# Nanobody mutations against a DUF4440 domain-containing protein

Target, a DUF4440 domain-containing protein: MTTPSTSRDAHRPAGSAEDRAAVWSALLDIYAGFTAGDRERIDRRIHPEATIWDSAAPELLFGRADLDRIRAERPVGPDAPVVTGIHASDEVIDIWDDTALARYSLRVDFAPAADGTVQPSEHIRNTAVARRFPEGWLVVHNHEDVLA

Starting nanobody, numbered sequentially: EVQLVESGGGVVQPGGSLRLSCAASGFTFSSYGMGWVRQAPGKGPEWVSSIFVSGSETLYADSVKGRFTISRDNSKNTLYLQMNSLRPEDTALYYCARDSGRVSVYGWGGYFDHSSQGTLVTVSS

Here is the predicted structure of the unmutated complex.
């Protein structure tokens, strides 16, 4: 008898398909909010006390107050490229009761720079924790690992 | 390690001039856009000016346009801000910053990923 083989799907708490879809929809709504220019759409999916490891700050961000701080520190009219699309994919979602762990890939596409220079896509590996609340699934933590 | 060290701040009378410098090390300076940000006492940060990697394109906040000039010398890894016709409302902590070339969804846009500690500019009689 050979030993049982393992696979990437083996022994993970999958949760119901309905709950996994709801978690994923909440995460996608964040990226749709960004591309639509709708910050409130983003913020309603983020718990007010969420923690975030964000590429825009070296420290762990605590809650809406820290998010508001980094948002206020943004320059007006920087060299930063214009985003033309955000694509989330390859989601793996495990659910324990009212807690979800989501890992996924994110690709951010850009318009060319003002001088015509092609802007390569940004690639990120995300780890997000969401929890179930009466208003739906909310992000309580996200870690953005921007790939070089 | 990325380091940005500014100098040139001080006290000047209205109508005077100052030139700020920002020495960069620990990264390929010519590959990054750069900018100046200021923060007046009791106020939030205010973007002042930005410059593209080559120095060919510059941007200014309306409040400083025509009075301030941003420039860079990529051979010396140095960013400059020439401030002319200074006014009391220009009084602030000025710091230089490196443009990440990236965006943050949670942060709602582009961002500077490193900044200097700042140099105080005081404009008073």
């Amino acid at each position: 008898m050979t030993t049982p083989s393992t696979s990437r799907d083996a022994h993970r708490p999958a949760g119901s398909a309905e709950d996994r879809a709801a978690v994923w929809s909440a995460l996608l709504d964040i990226y749709a909010g960004f591309t639509a220019g709708d910050r409130e759409r983003i913020d309603r999916r983020i718990h007010p006390e969420a923690t975030i490891w964000d590429s825009a700050a070296p420290e762990l961000l605590f809650g809406r107050a820290d998010l508001d701080r980094i948002r206020a520190e943004r320059p007006v009219g920087p060299d930063a490229p214009v985003v033309t699309g955000i694509h989330a994919s390859d989601e793996v979602i495990d659910i324990w009761d009212d807690t979800a762990l989501a890992r996924y890939s994110l690709r951010v596409d850009f318009a060319p720079a003002a001088d015509g220079t092609v802007q390569p896509s940004e690639h990120i590996r995300n780890t997000a924790v969401a929890r179930r609340f009466p208003e739906g699934w909310l992000v309580v933590h996200n870690h953005e690992d921007v790939l070089a | 390690e990325v380091q940005l060290v500014e100098s040139g701040g001080g006290v000047v009378q209205p109508g005077g001039s100052l030139r700020l410098s920002c020495a960069a090390s620990g990264f390929t300076f010519s590959s990054y856009g750069m900018g100046w940000v200021r923060q007046a006492p009791g106020k939030g940060p205010e973007w002042v000016s930005s410059i593209f990697v080559s120095g060919s394109e510059t941007l200014y906040a309306d409040s400083v346009k025509g009075r301030f000039t941003i420039s860079r010398d990529n051979s010396k890894n140095t960013l400059y801000l020439q401030m002319n016709s200074l006014r009391p409302e220009d009084t602030a902590l000025y710091y230089c910053a490196r443009d990440s070339g990236r965006v943050s969804v949670y942060g709602w846009g582009g961002y500077f990923d490193h900044s200097s500690q700042g140099t105080l500019v005081t404009v008073s009689s």

All structures and binding outcomes here are computational predictions, not measurements.

## Trial 1: F to Y at position 52, Y to V at 106, F to L at 112

Introducing Y52, V106 and L112 is expected to hurt binding, so the starting design remains the reference, meaning the best design so far. The variant has no reliable placement on the target. Binder Y106 originally lies against target I46, I52, N142 and E144 and hydrogen-bonds to N142. Valine lacks its reach and hydroxyl, although the other mutations may also contribute.

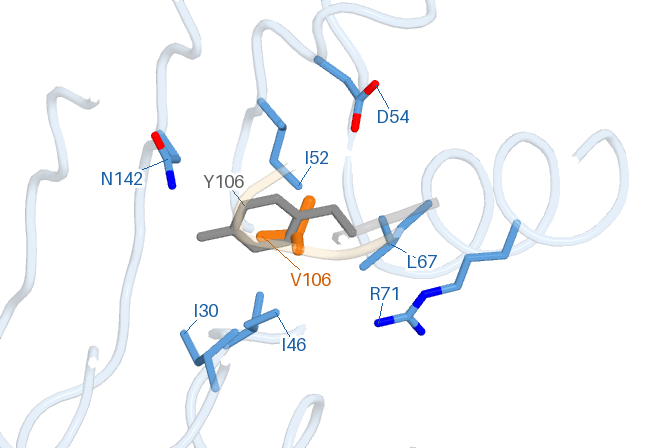
Y to V at position 106 near target I46, I52 and N142, with the old side chain gray, the new one orange and target residues blue. Each close-up shows one of several predicted models, with close polar atoms joined by dashes; the text follows the consensus of the predictions, so the two can differ.

## Trial 2: V to R at position 53

Arginine at position 53 ranks better and is carried forward in the new reference. Whereas V53 makes no consistent contact, R53 forms a backbone hydrogen bond with target D79. Binder F52 also gains contact with target D115, and binder W108 a backbone hydrogen bond to target R74, suggesting that the loops settle differently.

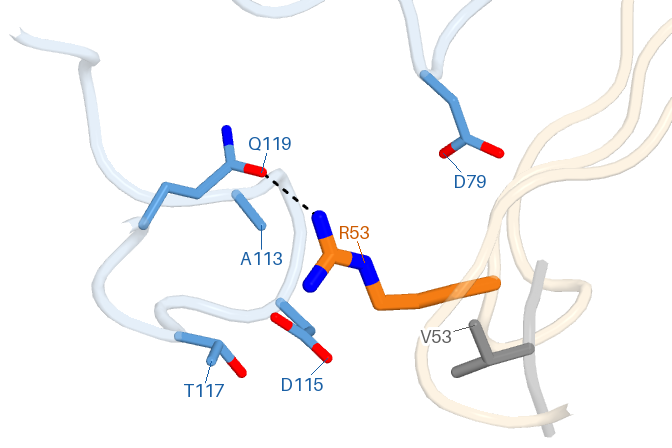
V to R at position 53, with target D79, A113 and D115.

## Trial 3: D to I at position 99, R to Y at 102, G to I at 110

The calculation strongly disfavors I99, Y102 and I110 together, and finds no dependable binding arrangement. In the reference, binder D99 contacts target D79, and binder R102 forms a salt bridge with target E122. Removing both charges or crowding the loop at G110 could each account for the result.

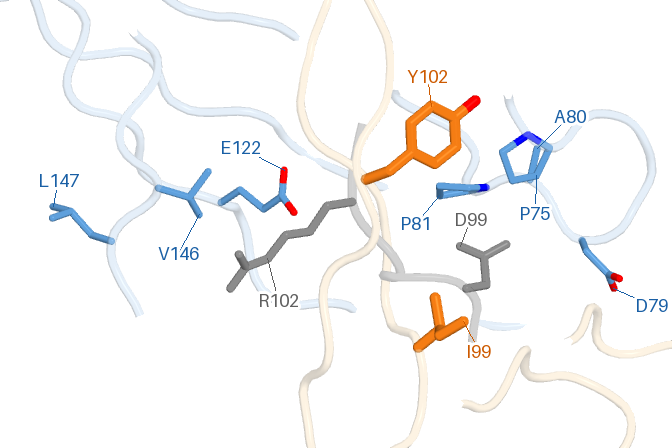
R to Y at position 102 and D to I at 99, with target D79, E122 and V146.

## Trial 4: G to D at position 33, D to N at 99, G to Y at 110

With D33, N99 and Y110, the design ranks far worse, and its placement is uncertain. Both binder glycines only graze the target, G33 at D79 and G110 at R74 and P75. Aspartate might repel D79 and tyrosine might not fit, but neither effect is isolated.

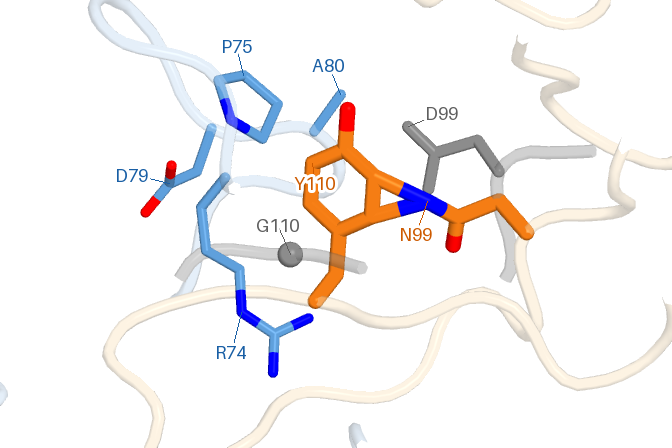
G to Y at position 110 and D to N at 99, with target R74, P75 and D79.

## Trial 5: F to V at position 52

Valine at position 52 leaves the ranking essentially unchanged and is not retained. Binder F52 rests against target P78, D79, A114 and D115, while the shorter valine reaches only the first two. Binder V103 also gains a backbone hydrogen bond to target E122. The ring's extra contacts appear dispensable.

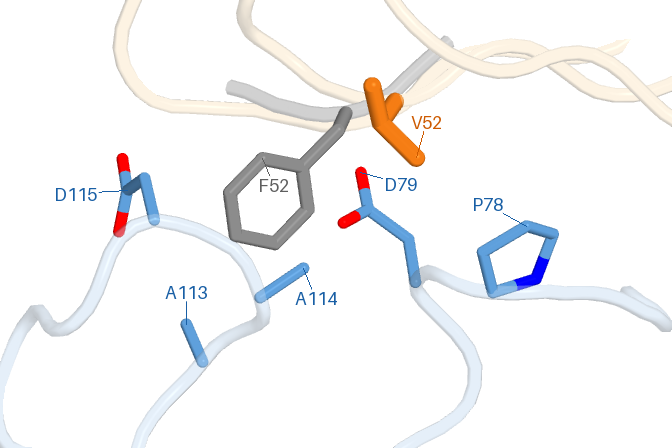
F to V at position 52, with target P78, D79, A114 and D115.

## Trial 6: Y to H at position 106

Histidine at position 106 is expected to hurt binding severely. In the reference, binder Y106 sits among target I30, I46 and I52 and hydrogen-bonds to N142. The variant cannot be placed confidently, but a smaller, more polar ring probably suits these isoleucines poorly and falls short of N142. A need for length also fits the valine in trial 1.

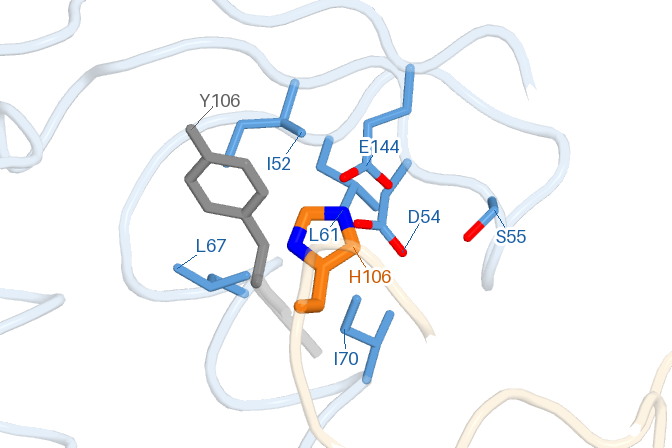
Y to H at position 106, overlaid on the reference pose, with target I52, L67 and E144.

## Trial 7: V to F at position 103

Phenylalanine at position 103 ranks far below the reference. Binder V103 nestles among target F34, P81, V83 and F110, a nonpolar patch well suited to valine. The variant's contacts are unresolved, but since phenylalanine is also hydrophobic, size or shape is the likely problem.

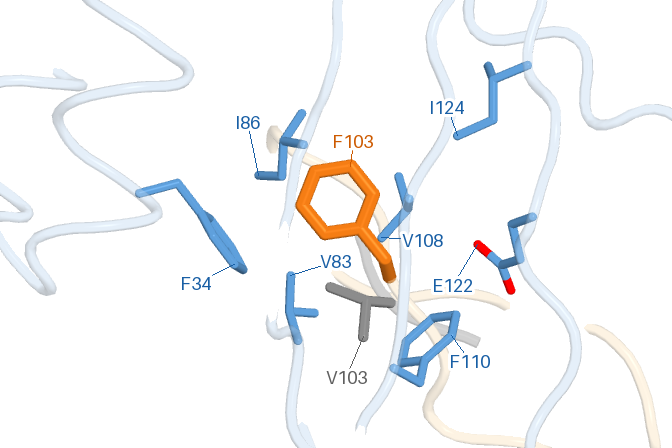
V to F at position 103, with target F34, V83 and F110.

## Trial 8: S to N at position 104

Asparagine at position 104 is strongly disfavored by the calculation, which yields no trustworthy complex. Binder S104 hydrogen-bonds to target D54. Asparagine can also donate hydrogen bonds, but its longer amide may not fit where a compact hydroxyl meets the carboxylate.

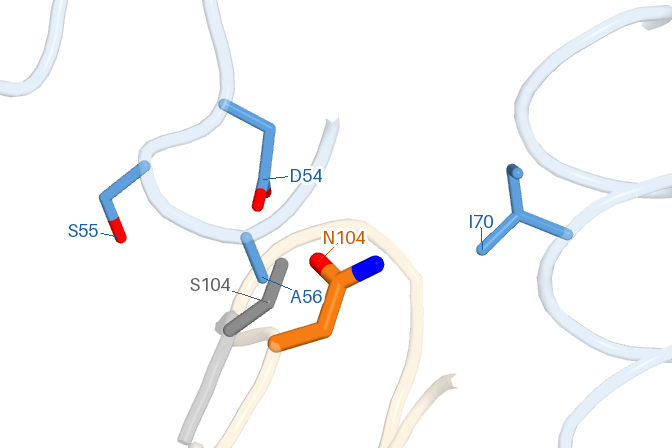
S to N at position 104, with target D54, S55 and A56.

## Trial 9: F to Q at position 52

Glutamine at position 52 ranks about level with the reference, which stays in place. It keeps the contacts with target P78 and D79, loses those with A114 and D115, and adds a hydrogen bond to D79. The polar gain may offset the lost packing.

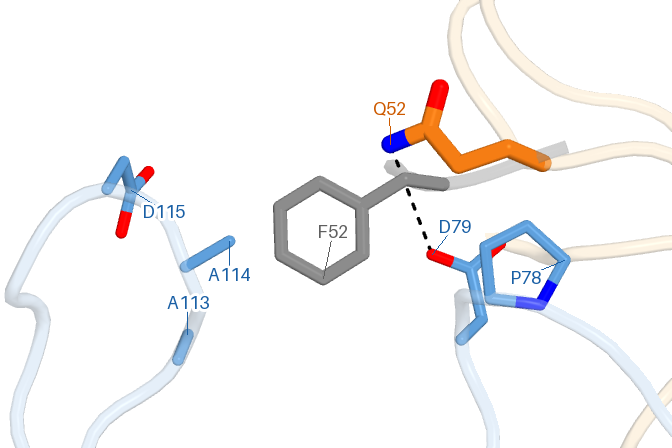
F to Q at position 52, with target P78, D79 and D115.

## Trial 10: F to R at position 52

Arginine at position 52 is expected neither to help nor to hurt, so F52 stays. It gives up target A114 and D115 but retains P78 and D79, adding a hydrogen bond to the P78 backbone and a salt bridge with D79. Meanwhile, binder W108 loses its backbone hydrogen bond to target R74. A complementary charge thus brings no net predicted gain.

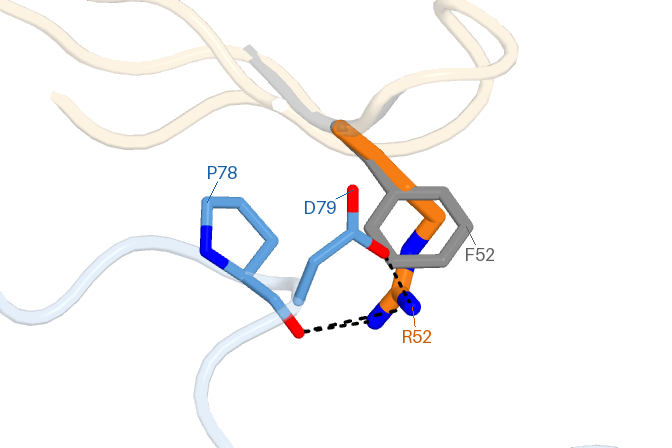
F to R at position 52, with the reference binder overlaid on the new pose beside target P78 and D79.

## Trial 11: D to N at position 99, R to F at 102, V to K at 103

The combination of N99, F102 and K103 ranks far worse and lacks a reliable pose. Phenylalanine cannot reproduce the salt bridge from binder R102 to target E122, and lysine would bring charge into the nonpolar patch occupied by binder V103. Either could be costly, as could altering binder D99 beside target D79.

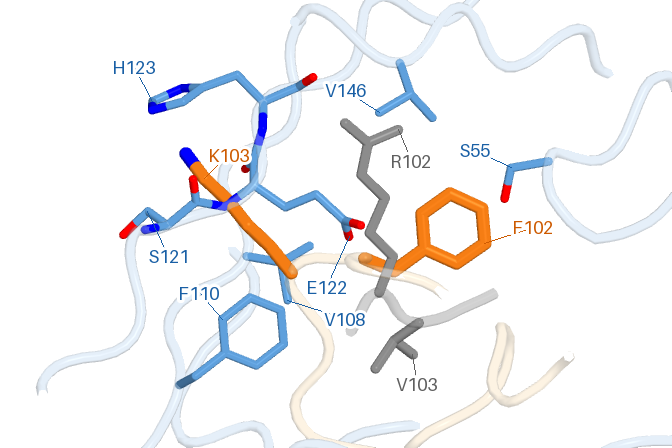
V to K at position 103 and R to F at 102, overlaid on the reference pose, with target F110, E122 and V146.

## Trial 12: R to L at position 102, G to W at 107, W to S at 108

Together, L102, W107 and S108 are expected to hurt greatly. The new contacts are uncertain, but leucine cannot pair with target E122, and serine is unlikely to cover the surface under binder W108, including target F34, R39 and I42. Tryptophan may also crowd the spot where binder G107 skims target D54, I70, R71 and R74.

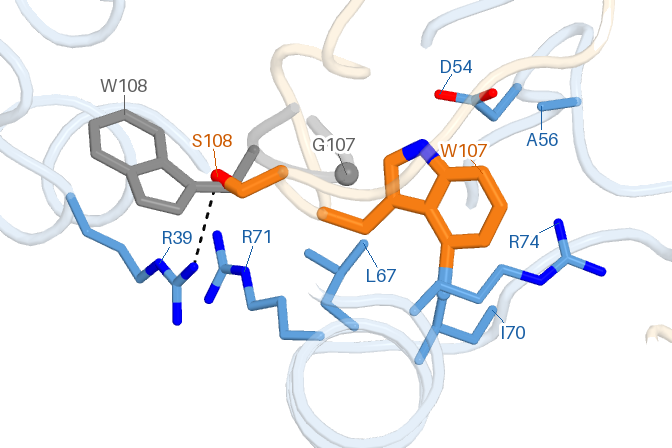
W to S at position 108 and G to W at 107, with target R39, D54, R71 and R74.

## Trial 13: G to A at positions 109 and 110, Y to W at 111

The calculation heavily disfavors A109, A110 and W111, leaving the binder's placement unsettled. The original contacts are too sparse to explain this: both glycines brush the target around R74, and binder Y111 lies against target A56. The loop may need backbone angles that glycine adopts most easily.

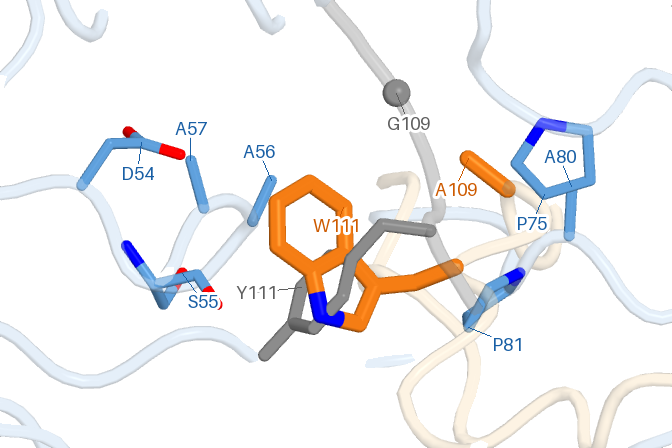
Y to W at position 111 and G to A at 109, overlaid on the reference pose, with target A56, P75 and P81.

## Trial 14: F to W at position 112

Tryptophan at position 112 is favored by the calculation and joins R53 in the reference. Binder F112 contacts only target P75, whereas W112 spans E73, R74 and P75 and hydrogen-bonds to the E73 backbone. The indole's broader surface and NH donor plausibly explain the gain.

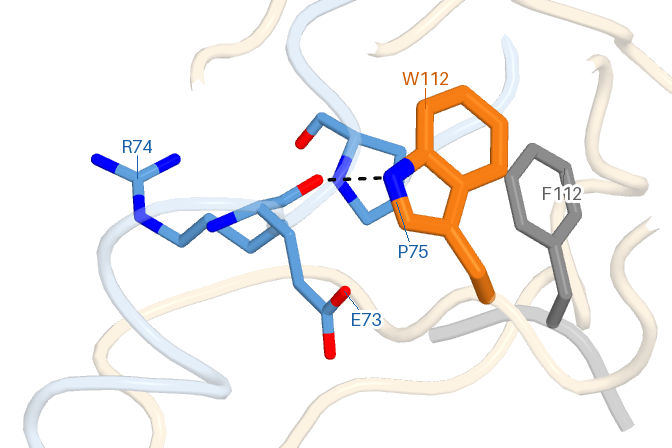
F to W at position 112, with target E73, R74 and P75.

## Trial 15: G to Y at position 33, E to F at 57, W to Y at 108

The variant carrying Y33, F57 and Y108 ranks far worse, with no convincing docked structure. In the reference, binder G33 lies close to target D79, and binder E57 contacts target P78. Two added rings might crowd this target loop, while tyrosine may fit the W108 site differently. Their shares cannot be separated.

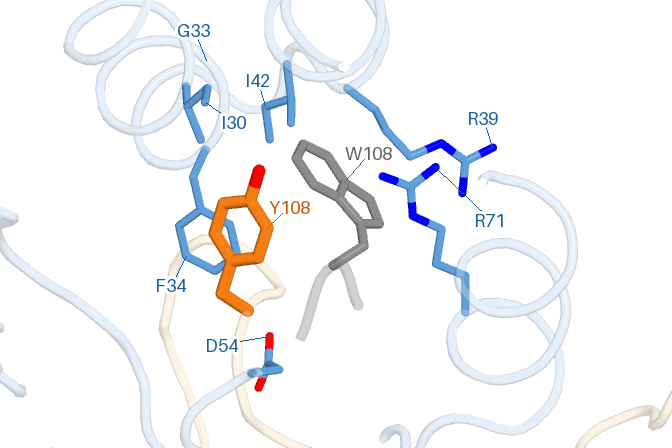
W to Y at position 108, overlaid on the reference pose, with target F34, R39 and I42.

## Trial 16: S to D at position 50, F to Y at 52, W to M at 108

Combining D50, Y52 and M108 is expected to help, and all three are kept. Binder position 50 trades a hydrogen bond to the target V76 backbone for a salt bridge with R74 and contact with G77. Binder Y52 retains target P78, D79 and D115, adding contact with A114 and a hydrogen bond to D115.

Binder M108 still covers target G37, R39 and I42 but loses F34, D38, R71 and the backbone hydrogen bond to R74. Elsewhere, binder Y106 gains contact with target L67. The new polar interactions may outweigh the reduced packing, but no single mutation can be credited.

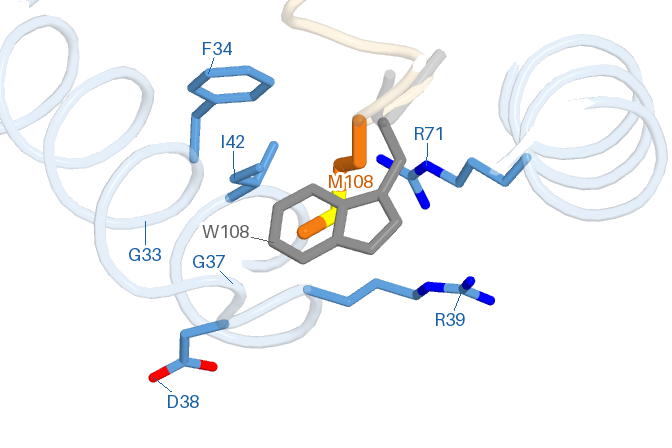
W to M at position 108, with target F34, G37, R39 and I42.

## The final design and what the target favors

The trial 16 design is the best overall, ranking far better than the start with a confidently predicted interface. It carries D50, Y52, R53, M108 and W112.

Final sequence: EVQLVESGGGVVQPGGSLRLSCAASGFTFSSYGMGWVRQAPGKGPEWVSDIYRSGSETLYADSVKGRFTISRDNSKNTLYLQMNSLRPEDTALYYCARDSGRVSVYGMGGYWDHSSQGTLVTVSS

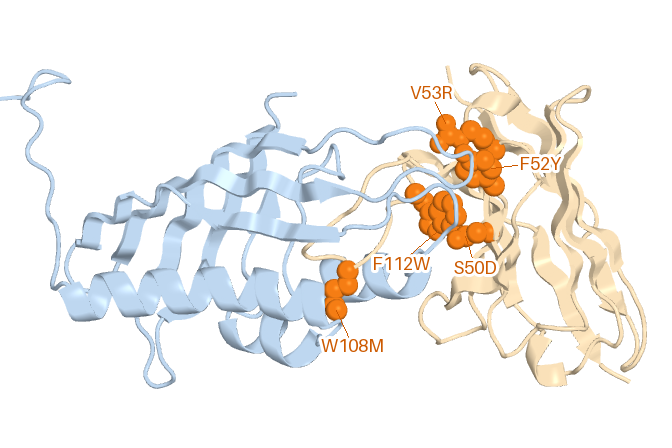
The final complex, with the target pale blue, the binder pale orange and side chains that differ from the start as orange spheres.

The predictions favor preserving the core of the binder's long third loop: compact, hydrophobic V103 against target F34, P81 and V83, small S104 bonded to target D54, and Y106 reaching past the target isoleucines to N142. Single mutations support each preference. Evidence for keeping binder D99 and R102, which form salt bridges with target R74 and E122 in the final model, comes only from combined mutations.

Around this core, the calculation favors binder R53 beside target D79 and a broad aromatic donor, W112, along target E73 to P75. Acidic D50, hydroxyl-bearing Y52 and flexible, nonpolar M108 are favored as a set, and binder position 52 tolerates varied chemistry. The predictions argue against enlarging binder positions 103 or 104, shortening 106 and, less certainly, replacing the glycines at 33, 107, 109 and 110.